The target is Anthranilate 1,2-dioxygenase, from Bacteria.

Target sequence: MRRAARRPRPGPPGRGDDPRVLALLRRPDGPDVTDTTSQAYDAIRALEYRYARLLDEDRLEEWPKLFVERGVYKVIPRENLARQPALPIFFCDSRAMMVDRVKSLREANVYNLHYSRHVVSNIEVLSARDDTFEVAACYTVYQTDLEGQTRLFSVGQYRDVISNGAGEFRFREKIAVCDTFNIPNLLAIPL

Starting binder, a minibinder of 65 residues: MREVRIHVERKDGRTYLVLEVPDDPEVKAQVNVDPDDGGEPVSEEELRFYMRELALSGLDFLRSQ

The two are predicted to dock like this:
């Protein structure tokens, strides 16, 4: 049995493996901020995906628990962002207010027999400071009626502030920026 | 003190609850209250829910002025 060993081929100089370029990328002493951000990213992605899953599984009573006690949830039409302050369509300024919203939804029967599907993508950590993270993402919500017709319900972006408090990642703020001021009449569940 | 208005508007054969700022008509939000699939008309409970949500949004806007 013969081992065929090929001598490594030289790579072209002047790329990312250039020693001069690699020396410029040397990080300062101390913990690598990129490594800390990467670990937080996985937890942040898991939180965003759990948010979508809870809503799609009609687990609305668990939705407020994804927020800190003084958490903020807003739905803001994109066109309203041009003004300060922006006019929201829906607003909660605490977990308790979110609990009250869920109770109101259940008592009013506003969400009859429609299925939502949240698709969350393009999750980016825009900044990190201590245990607080500014996060951007895209969302798309489809809705399927009882006759089996699926339609595009809402598209837009999340502008989130997420904190790692007491070992748990939670929303301090979630702003769903929807791409239209015209909200379909079945926006009873959170976007 | 600025004003926020909540009203009902019908246009293009559809009915909307509208939240607007009269001094800045580009700032608005609206909810369609028609049945989507030929279903039941919007119940009083559903209408009350949307009115509450729009009113809270309007109050938040005014407090931010």
């Amino acid at each position: 049995m013969r081992r065929a060993a090929r001598r490594p081929r030289p790579g072209p100089p002047g790329r990312g493996d250039d020693p001069r370029v690699l020396a410029l990328l040397r990080r300062p002493d101390g913990p690598d901020v990129t490594d800390t951000t990467s670990q937080a990213y996985d937890a942040i992605r898991a939180l965003e995906y759990r948010y979508a899953r809870l809503l799609d599984e009609d687990r609305l009573e668990e939705w407020p628990k994804l927020f800190v006690e003084r958490g903020v949830y807003k739905v803001i039409p994109r066109e309203n962002l041009a003004r300060q302050p922006a006019l929201p369509i829906f607003f909660c300024d605490s977990r308790a207010m979110m609990v009250d919203r869920v109770k109101s939804l259940r008592e009013a029967n506003v969400y009859n027999l429609h299925y939502s599907r949240h698709v969350v993508s393009n999750i980016e950590v825009l900044s990190a400071r201590d245990d607080t993270f500014e996060v951007a993402a895209c969302y798309t919500v489809y809705q399927t009626d009882l006759e089996g017709q699926t339609r595009l319900f809402s598209v837009g972006q999340y502008r989130d502030v997420i904190s790692n408090g007491a070992g748990e990642f939670r929303f301090r703020e979630k702003i769903a920026v929807c791409d239209t001021f015209n909200i379909p009449n079945l926006l009873a569940i959170p976007l | 003190m600025r004003e926020v208005r909540i009203h009902v508007e019908r246009k293009d054969g559809r009915t909307y609850l509208v939240l607007e700022v009269p001094d800045d008509p580009e700032v608005k939000a609206q909810v369609n209250v028609d049945p989507d699939d030929g279903g039941e008309p919007v119940s009083e409970e559903e209408l009350r829910f949307y009115m509450r949500e729009l009113a809270l949004s309007g109050l938040d806007f005014l407090r931010s002025q």

Every structure and every binding outcome here is a computer model's prediction, and a laboratory could well tell a different story.

What happens if two polar residues on the binder's helix are replaced together, R52H and S57I? In the starting design, the binder's R52 forms a salt bridge with the target's D100. Its S57 uses its side chain to hydrogen-bond to the backbone of the target's P88, I89 and F90, and rests against P88 and I89. The double mutant ranks worse, so the starting design remains the incumbent. The model doesn't settle on a reliable pose for the mutant, so its new contacts can't be read. A plausible reason is that isoleucine can't make the hydrogen bonds that serine made, though the pair doesn't show which mutation matters more.

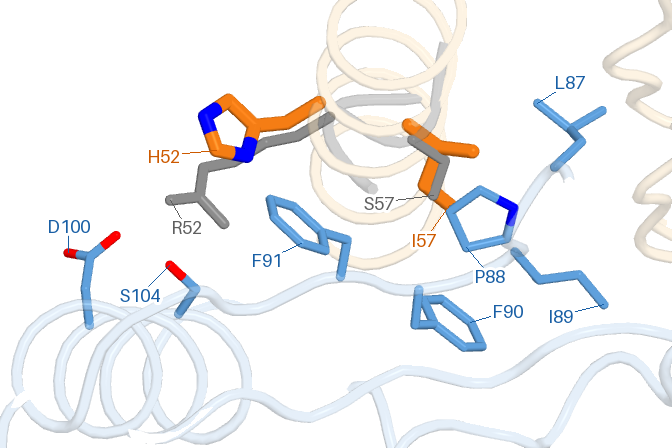
Close-up of S57I and R52H laid onto the earlier design's pose, with the old side chains gray, the new ones orange and the target's residues blue, among them P88, I89, F90 and D100. Dashes in these pictures mark polar contacts in a single prediction; some don't hold up in repeat predictions, and the text doesn't count them.

Now suppose two side chains shrink to alanine: V27A on the binder's third strand and D60A on its helix. V27 touches the target's N80, R83 and L87, while D60 makes a salt bridge with the target's K74 and leans on F91. Can the binder afford to give up that salt bridge? In silico, yes: the double mutant outperforms the starting design and becomes the incumbent, carrying both mutations forward. A27 keeps only R83, while A60 now sits against the target's F91, D93 and M97. Perhaps a small, uncharged side chain suits F91 and M97 better than an aspartate does, but the two mutations are never tested apart.

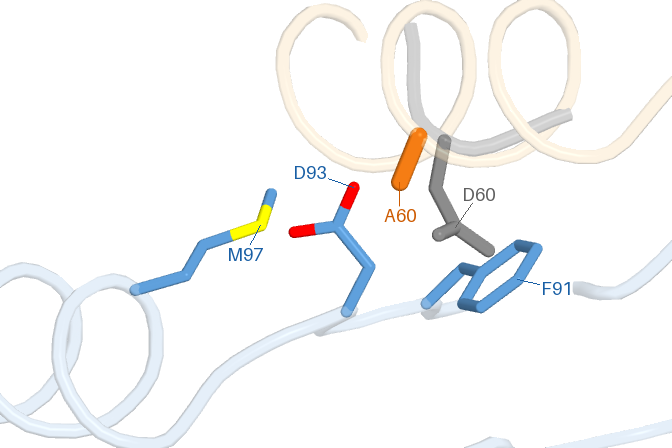
Close-up of D60A, with the old binder laid onto the new pose, near the target's F91, D93 and M97.

Does one extra methylene matter on the third strand? V31I tests this where the binder's V31 packs against the target's I89 and N185. It comes with D37M, in a loop where D37 has only a marginal contact with the target's R151. The pair is predicted to be harmless, with no real change in ranking, and the incumbent stays. I31 holds the same two target residues, and M37 finds no lasting partner. Valine and isoleucine are both greasy and close in size, which may be why the exchange passes almost unnoticed.

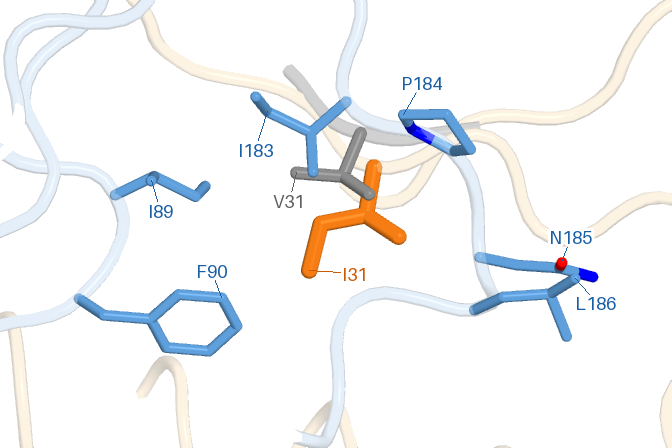
Close-up of V31I beside the target's I89, I183, N185 and L186.

What if the helix trades a charge for an amide and a tiny side chain for the largest one? That is E53Q with S57W. The binder's E53 makes a salt bridge with the target's R101 and also touches F90. S57 lies against F90 and F91, its side chain hydrogen-bonded to the backbone of F91. This mutant is predicted to bind much more weakly, and the incumbent is kept. The model offers no trustworthy pose, so the new contacts stay unknown. Size is a fair suspect, since tryptophan is far bulkier than the serine it replaces, but E53Q also removes a charge that faced an arginine.

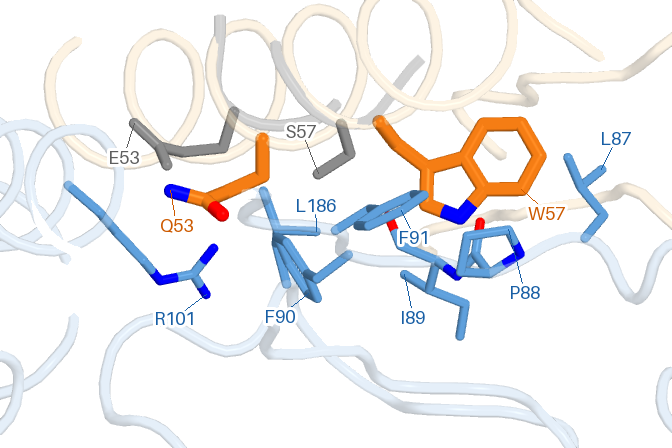
Close-up of S57W and E53Q laid onto the earlier design's pose, near the target's I89, F90, F91 and R101.

Consider next a single mutation in the loop after the third strand, D36P. The binder's D36 rests on the target's P184 and makes no other listed contact. Is proline welcome there? The mutant ranks better, and D36P joins the incumbent. P36 still covers the target's P184 and now reaches R151 as well. With nothing else mutated, the gain belongs to this one residue. A likely reason is that proline's nonpolar ring suits P184 better than a charged aspartate does.

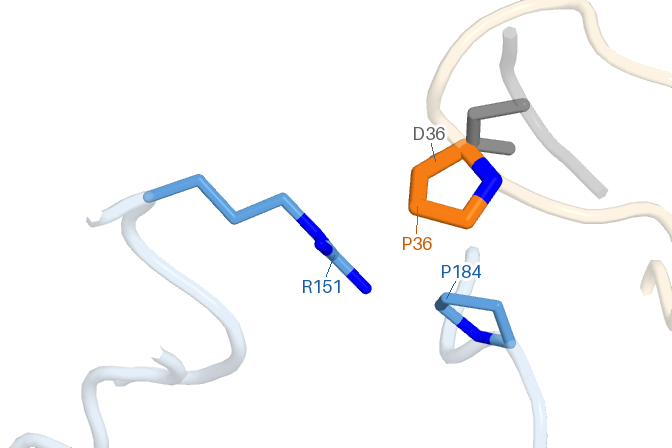
Close-up of D36P against the target's R151 and P184.

Could the third strand take a longer side chain while the helix takes a shorter acid? A29M enlarges a residue that packs on the target's L87 and I89. E53D keeps the negative charge at a position that pairs with the target's R101, both through a salt bridge and through a hydrogen bond from the binder's own backbone. The double mutant is predicted to be strongly damaging, and the incumbent holds. Yet M29 keeps its old neighbors and adds the target's N80, and D53 retains every listed contact with R101. Elsewhere, V31 lets go of the target's L186 and F61 of P88. These small losses hardly account for so large a drop, and the contacts leave it unexplained.

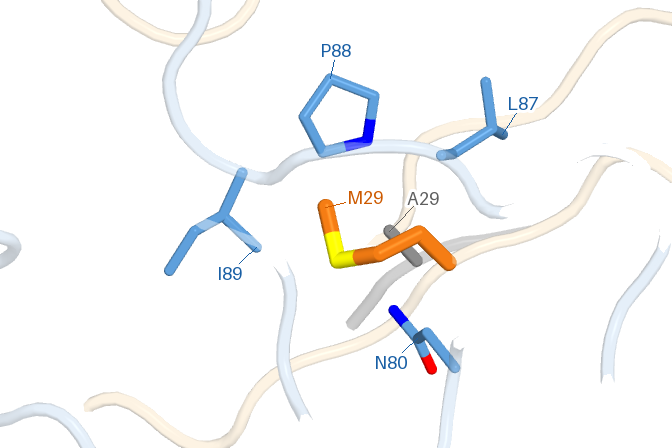
Close-up of A29M near the target's N80, L87, P88 and I89.

How does the helix respond to two tyrosines, E45Y and L56Y? The binder's E45 sits at the edge, only grazing the target's N109 and V110, whereas L56 packs on R101. The mutant ranks far worse, and the incumbent is unchanged. Y45 does settle against V110, but Y56 shifts from R101 to the target's M97. Other contacts slip too: V31 leaves L186, F49 leaves V110, and R52 loses a hydrogen bond with S104. Tyrosine is bulkier than leucine, so Y56 may push the helix out of place, though Y45 can't be ruled out as the cause.

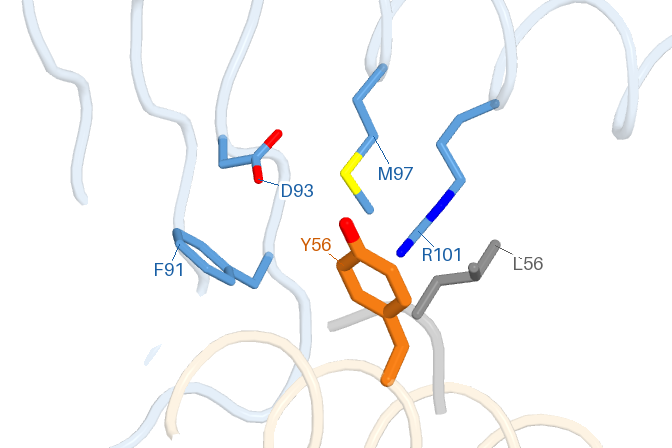
Close-up of L56Y beside the target's F91, D93, M97 and R101.

Are two positive charges on the binder dispensable? K28M, on the third strand, replaces a lysine that hardly meets the target's N80 and L87. R52V, on the helix, replaces an arginine that forms a salt bridge with D100 and a hydrogen bond with S104. Together they are predicted to be harmful, and the incumbent carries on. M28 gains a backbone hydrogen bond to N80, but V52 has no lasting contact, and nearby E53, L56 and S57 each lose a contact with the target's R101. Valine can't replace arginine's charge opposite D100, which may be part of the cost.

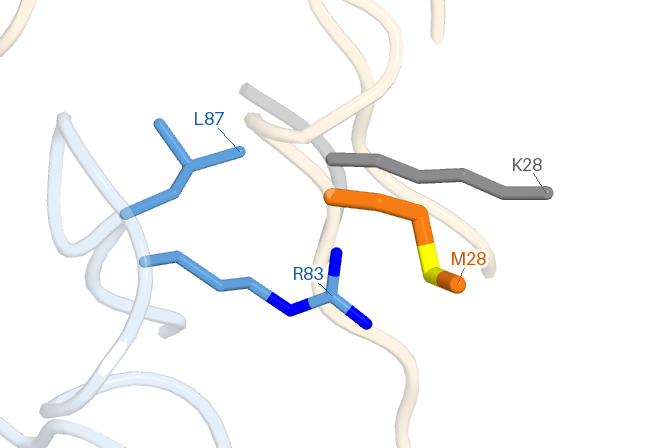
Close-up of K28M near the target's R83 and L87.

What if the charge opposite the target's R101 is reversed? E53K does that on the helix, replacing the glutamate that bridges to R101. A27S accompanies it on the third strand, where A27 makes slight contact with the target's L87. This mutant underperforms badly in silico, and the incumbent remains. No dependable pose emerges from the model. Still, a lysine facing an arginine sets like charges against each other, which is a reasonable guess at the trouble, with A27S a possible contributor.

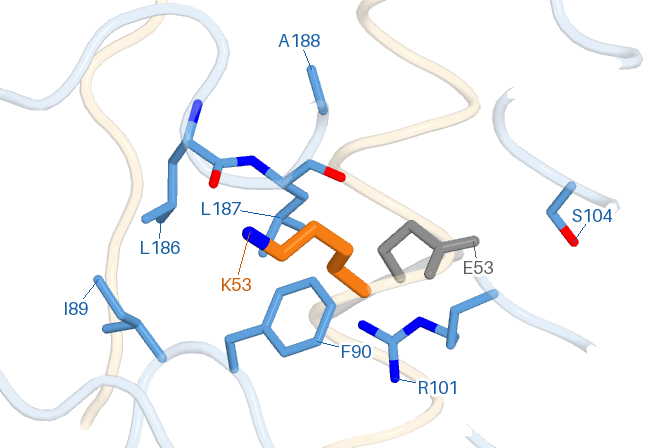
Close-up of E53K laid onto the earlier design's pose, near the target's F90, R101 and L187.

Position 57 returns, this time alone: can S57M work where the binder's serine lies against the target's F90 and F91, hydrogen-bonded to the backbone of F91 and to R101? Methionine is flexible and greasy, and its neighbors are aromatic. Even so, the mutant is predicted to bind far more weakly, and serine stays in the incumbent. The modelled pose is too uncertain to interpret, but here the blame falls on a single mutation. Methionine is larger than serine and has no hydroxyl to keep those hydrogen bonds, and either fault could be enough.

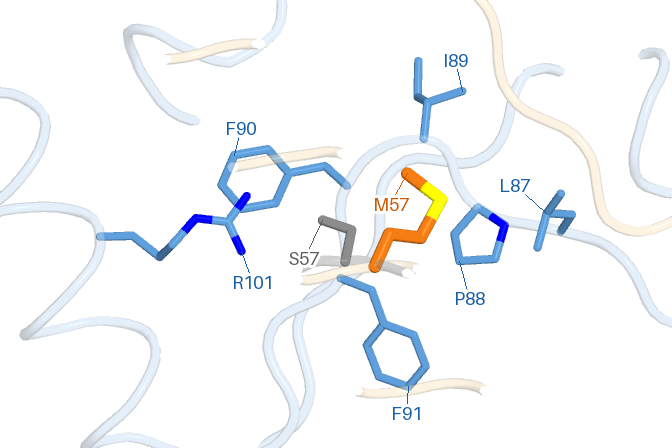
Close-up of S57M laid onto the earlier design's pose, near the target's I89, F90, F91 and R101.

If alanine does well at position 60, would something larger do better? A60I tests the idea where the binder's A60 touches the target's F91, D93 and M97. E46Y comes with it, at a helix position that packs on V110. The pair ranks worse, and the incumbent survives. Oddly, Y46 gains a good deal: it touches the target's V110, Y111 and N185, and its side chain hydrogen-bonds to the backbone of L186. I60 keeps the same three neighbors as alanine. The contact list therefore doesn't explain the loss, though crowding by the larger isoleucine is possible.

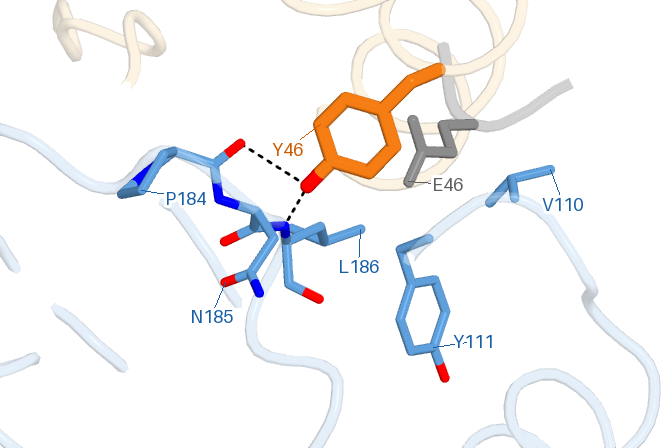
Close-up of E46Y beside the target's V110, Y111, N185 and L186.

Isoleucine passes at position 31, so how far can size be pushed? V31W puts the largest side chain on the third strand, where the binder's V31 packs on the target's I89 and L186. It is the only mutation here. It is predicted to be damaging, and valine stays. W31 abandons both old partners and packs on I183 and L187 instead. Tryptophan is probably too big for the space that valine fills, so it has to lie elsewhere.

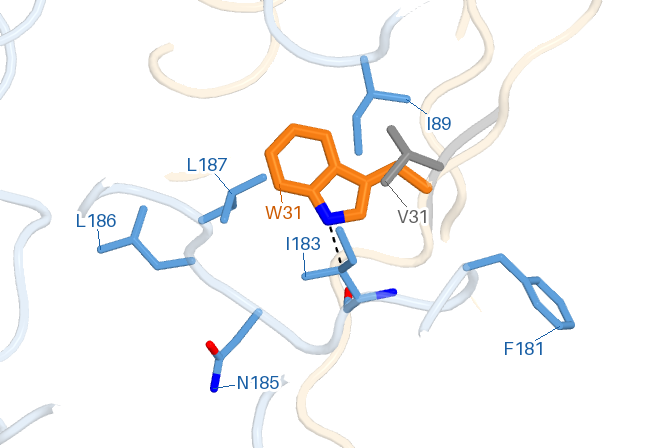
Close-up of V31W near the target's I89, I183, L186 and L187.

Can grease replace charge at position 53? E53I removes the binder's salt bridge with the target's R101, along with the backbone hydrogen bond made there. E45G trims the glutamate that brushes N109 and V110. The double mutant is predicted to bind more weakly, and the incumbent stands. I53 still packs on R101 and adds the target's F90 and L187, while G45 touches nothing steadily. The extra nonpolar contact apparently doesn't repay the lost charge pairing, although glycine may also loosen the helix.

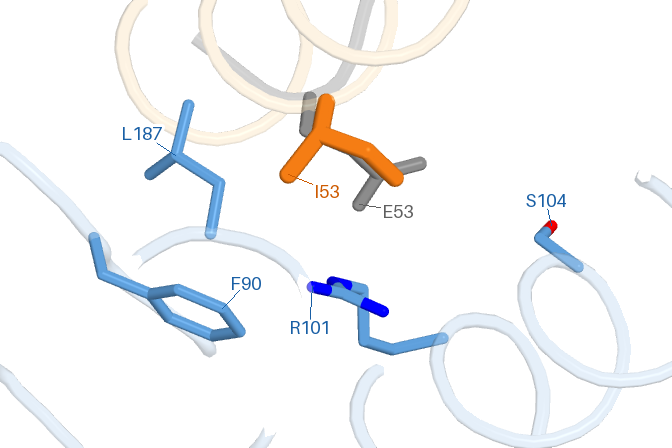
Close-up of E53I near the target's F90, R101 and L187.

What do two lysines do, N32K on the third strand and E46K on the helix? The binder's N32 hydrogen-bonds with the target's N182 and packs against it, while E46 rests on V110. This mutant ranks worse and isn't carried forward. K32 pairs backbone to backbone with the target's I183 but no longer meets N182, and K46 stays on V110. Losing the asparagine's contact with N182 is the clearest change, and perhaps the main cost, but the pair leaves room for doubt.

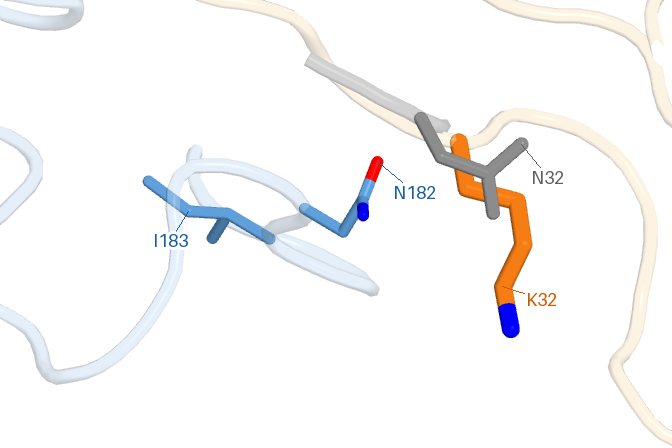
Close-up of N32K near the target's N182 and I183.

Is the middle of the helix open to F49P and L54Q? The binder's F49 packs on the target's S104, L105, A108 and V110, and L54 packs on I89. The answer in silico is a steep fall, and the incumbent keeps both residues. P49 has no steady contact, Q54 merely skims I89 and F90, and L19 loses its hold on the target's L87. Proline is known to disrupt helices, which probably hurts here, while glutamine sets a polar group against a greasy neighbor.

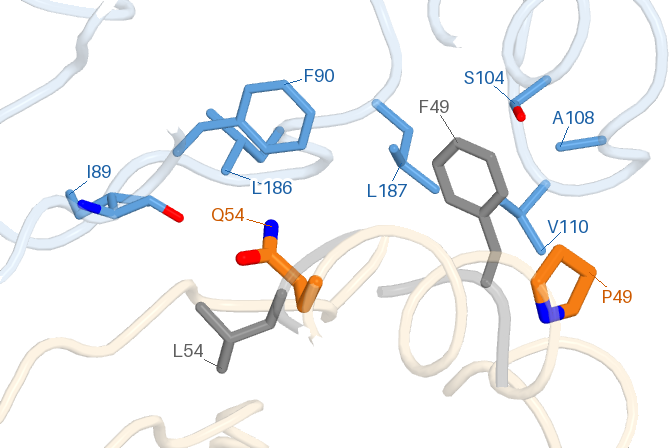
Close-up of F49P and L54Q near the target's I89, S104, A108 and V110.

Suppose the strand gains bulk and the helix trades an aromatic ring for a flexible chain: A29L and F49M. The binder's A29 packs on the target's L87 and I89, and F49 still covers S104, L105, A108 and V110. Does the exchange pay? The double mutant is predicted to bind more tightly and becomes the incumbent with both mutations. L29 keeps L87 and I89 and adds the target's P77. M49 gives up all four old partners for L187, and N32 gains a backbone pairing with F181. Leucine's larger nonpolar surface probably helps against P77, L87 and I89, but the credit can't be divided between the two mutations.

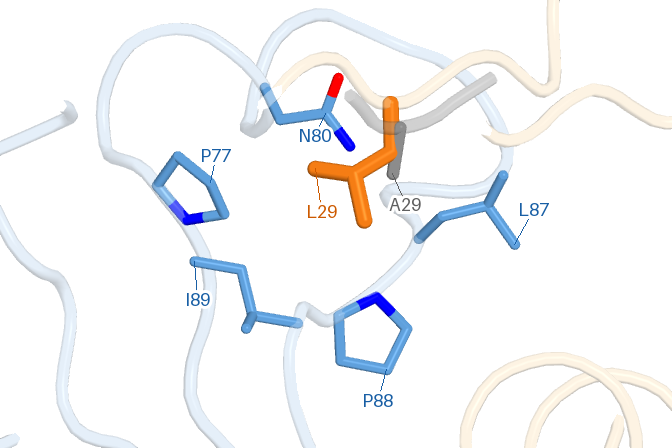
Close-up of A29L near the target's P77, L87 and I89.

Must that new side chain be leucine? L29V asks this alone, at a strand position where the binder's L29 packs on the target's P77, L87 and I89. The change is predicted to be tolerated, leaving the ranking essentially level, so the incumbent keeps its leucine. V29 holds P77 and L87, drops I89, and picks up N80 and P88. Both side chains are nonpolar and branched, which may be all this spot requires.

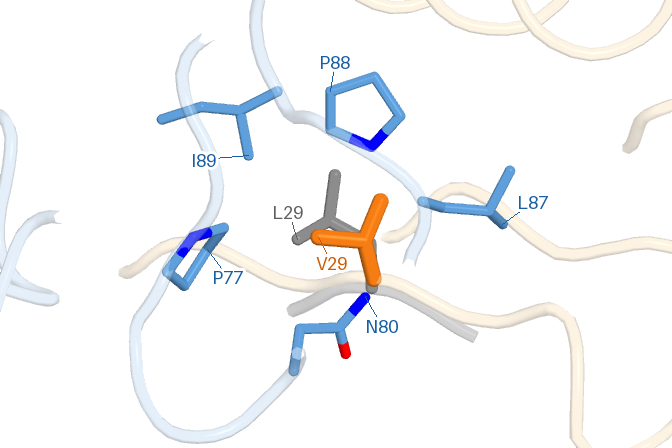
Close-up of L29V near the target's P77, N80, L87, P88 and I89.

What if two leucines gain polar character, L19Y on the second strand and L54H on the helix? The binder's L19 packs on the target's L87, and L54 on I89 and L186. The mutant ranks far worse, and both leucines stay. With no pose the model can stand behind, the new contacts are unknown. Histidine would place a polar ring against the target's I89 and L186, a poor match for greasy neighbors, though L19Y may share the blame.

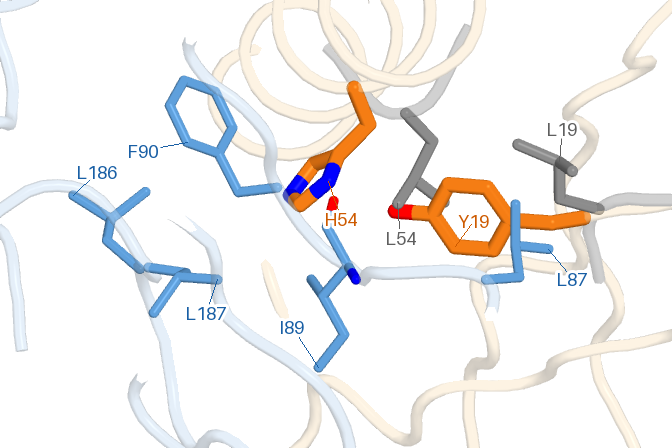
Close-up of L54H and L19Y near the target's L87, I89 and L186.

The overall best is therefore the incumbent carrying V27A, A29L, D36P, F49M and D60A, predicted to bind far more tightly than the starting design.

Final binder sequence: MREVRIHVERKDGRTYLVLEVPDDPEAKLQVNVDPPDGGEPVSEEELRMYMRELALSGLAFLRSQ

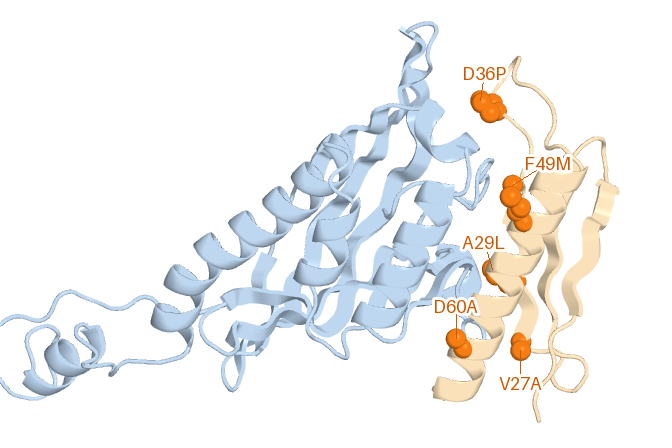
The whole final complex, with the target pale blue, the binder pale orange, and the side chains that differ from the start shown as orange spheres.

What, then, does this target want from a binder? Above all, the predictions favor greasy side chains over its nonpolar surface. In the final model, the binder's L19, L29, F61 and L62 all meet the target's L87, while L54 covers I89 and L186. Position 29 accepts leucine or valine about equally. Position 31 suits valine or isoleucine, but not tryptophan. Polar replacements at 54 appear only in strongly losing pairs, so keeping leucine is the cautious choice.

On the helix, position 57 calls for something small that can hydrogen-bond. Serine reaches the backbone of the target's F91, and every larger, greasier replacement loses, methionine on its own. Alanine at 60 sits well by F91 and M97, and the one larger side chain tried there loses, though in company. Position 53 faces the target's R101, and glutamate is the safe choice: glutamine, aspartate, lysine and isoleucine all rank worse, but always beside a second mutation, and aspartate's failure isn't explained by its contacts.

At the other end of the site, the binder's N32 meets the target's N182 and pairs by backbone with F181 and I183, so the predictions lean toward asparagine. Proline at 36 is clearly favored against P184 and R151. Y50, never varied, hydrogen-bonds through its side chain to the backbone of P184 and packs on N185, L186 and L187, which argues for leaving it alone.

What should be avoided? Bulk at 31 and 57 has the firmest evidence against it. Proline at 49, a positive charge at 53, and changes to L56 or R52 also look unwise, with the caution due to mutations tested in pairs. And a new contact isn't proof of a better binder: several mutants gain neighbors and still rank worse.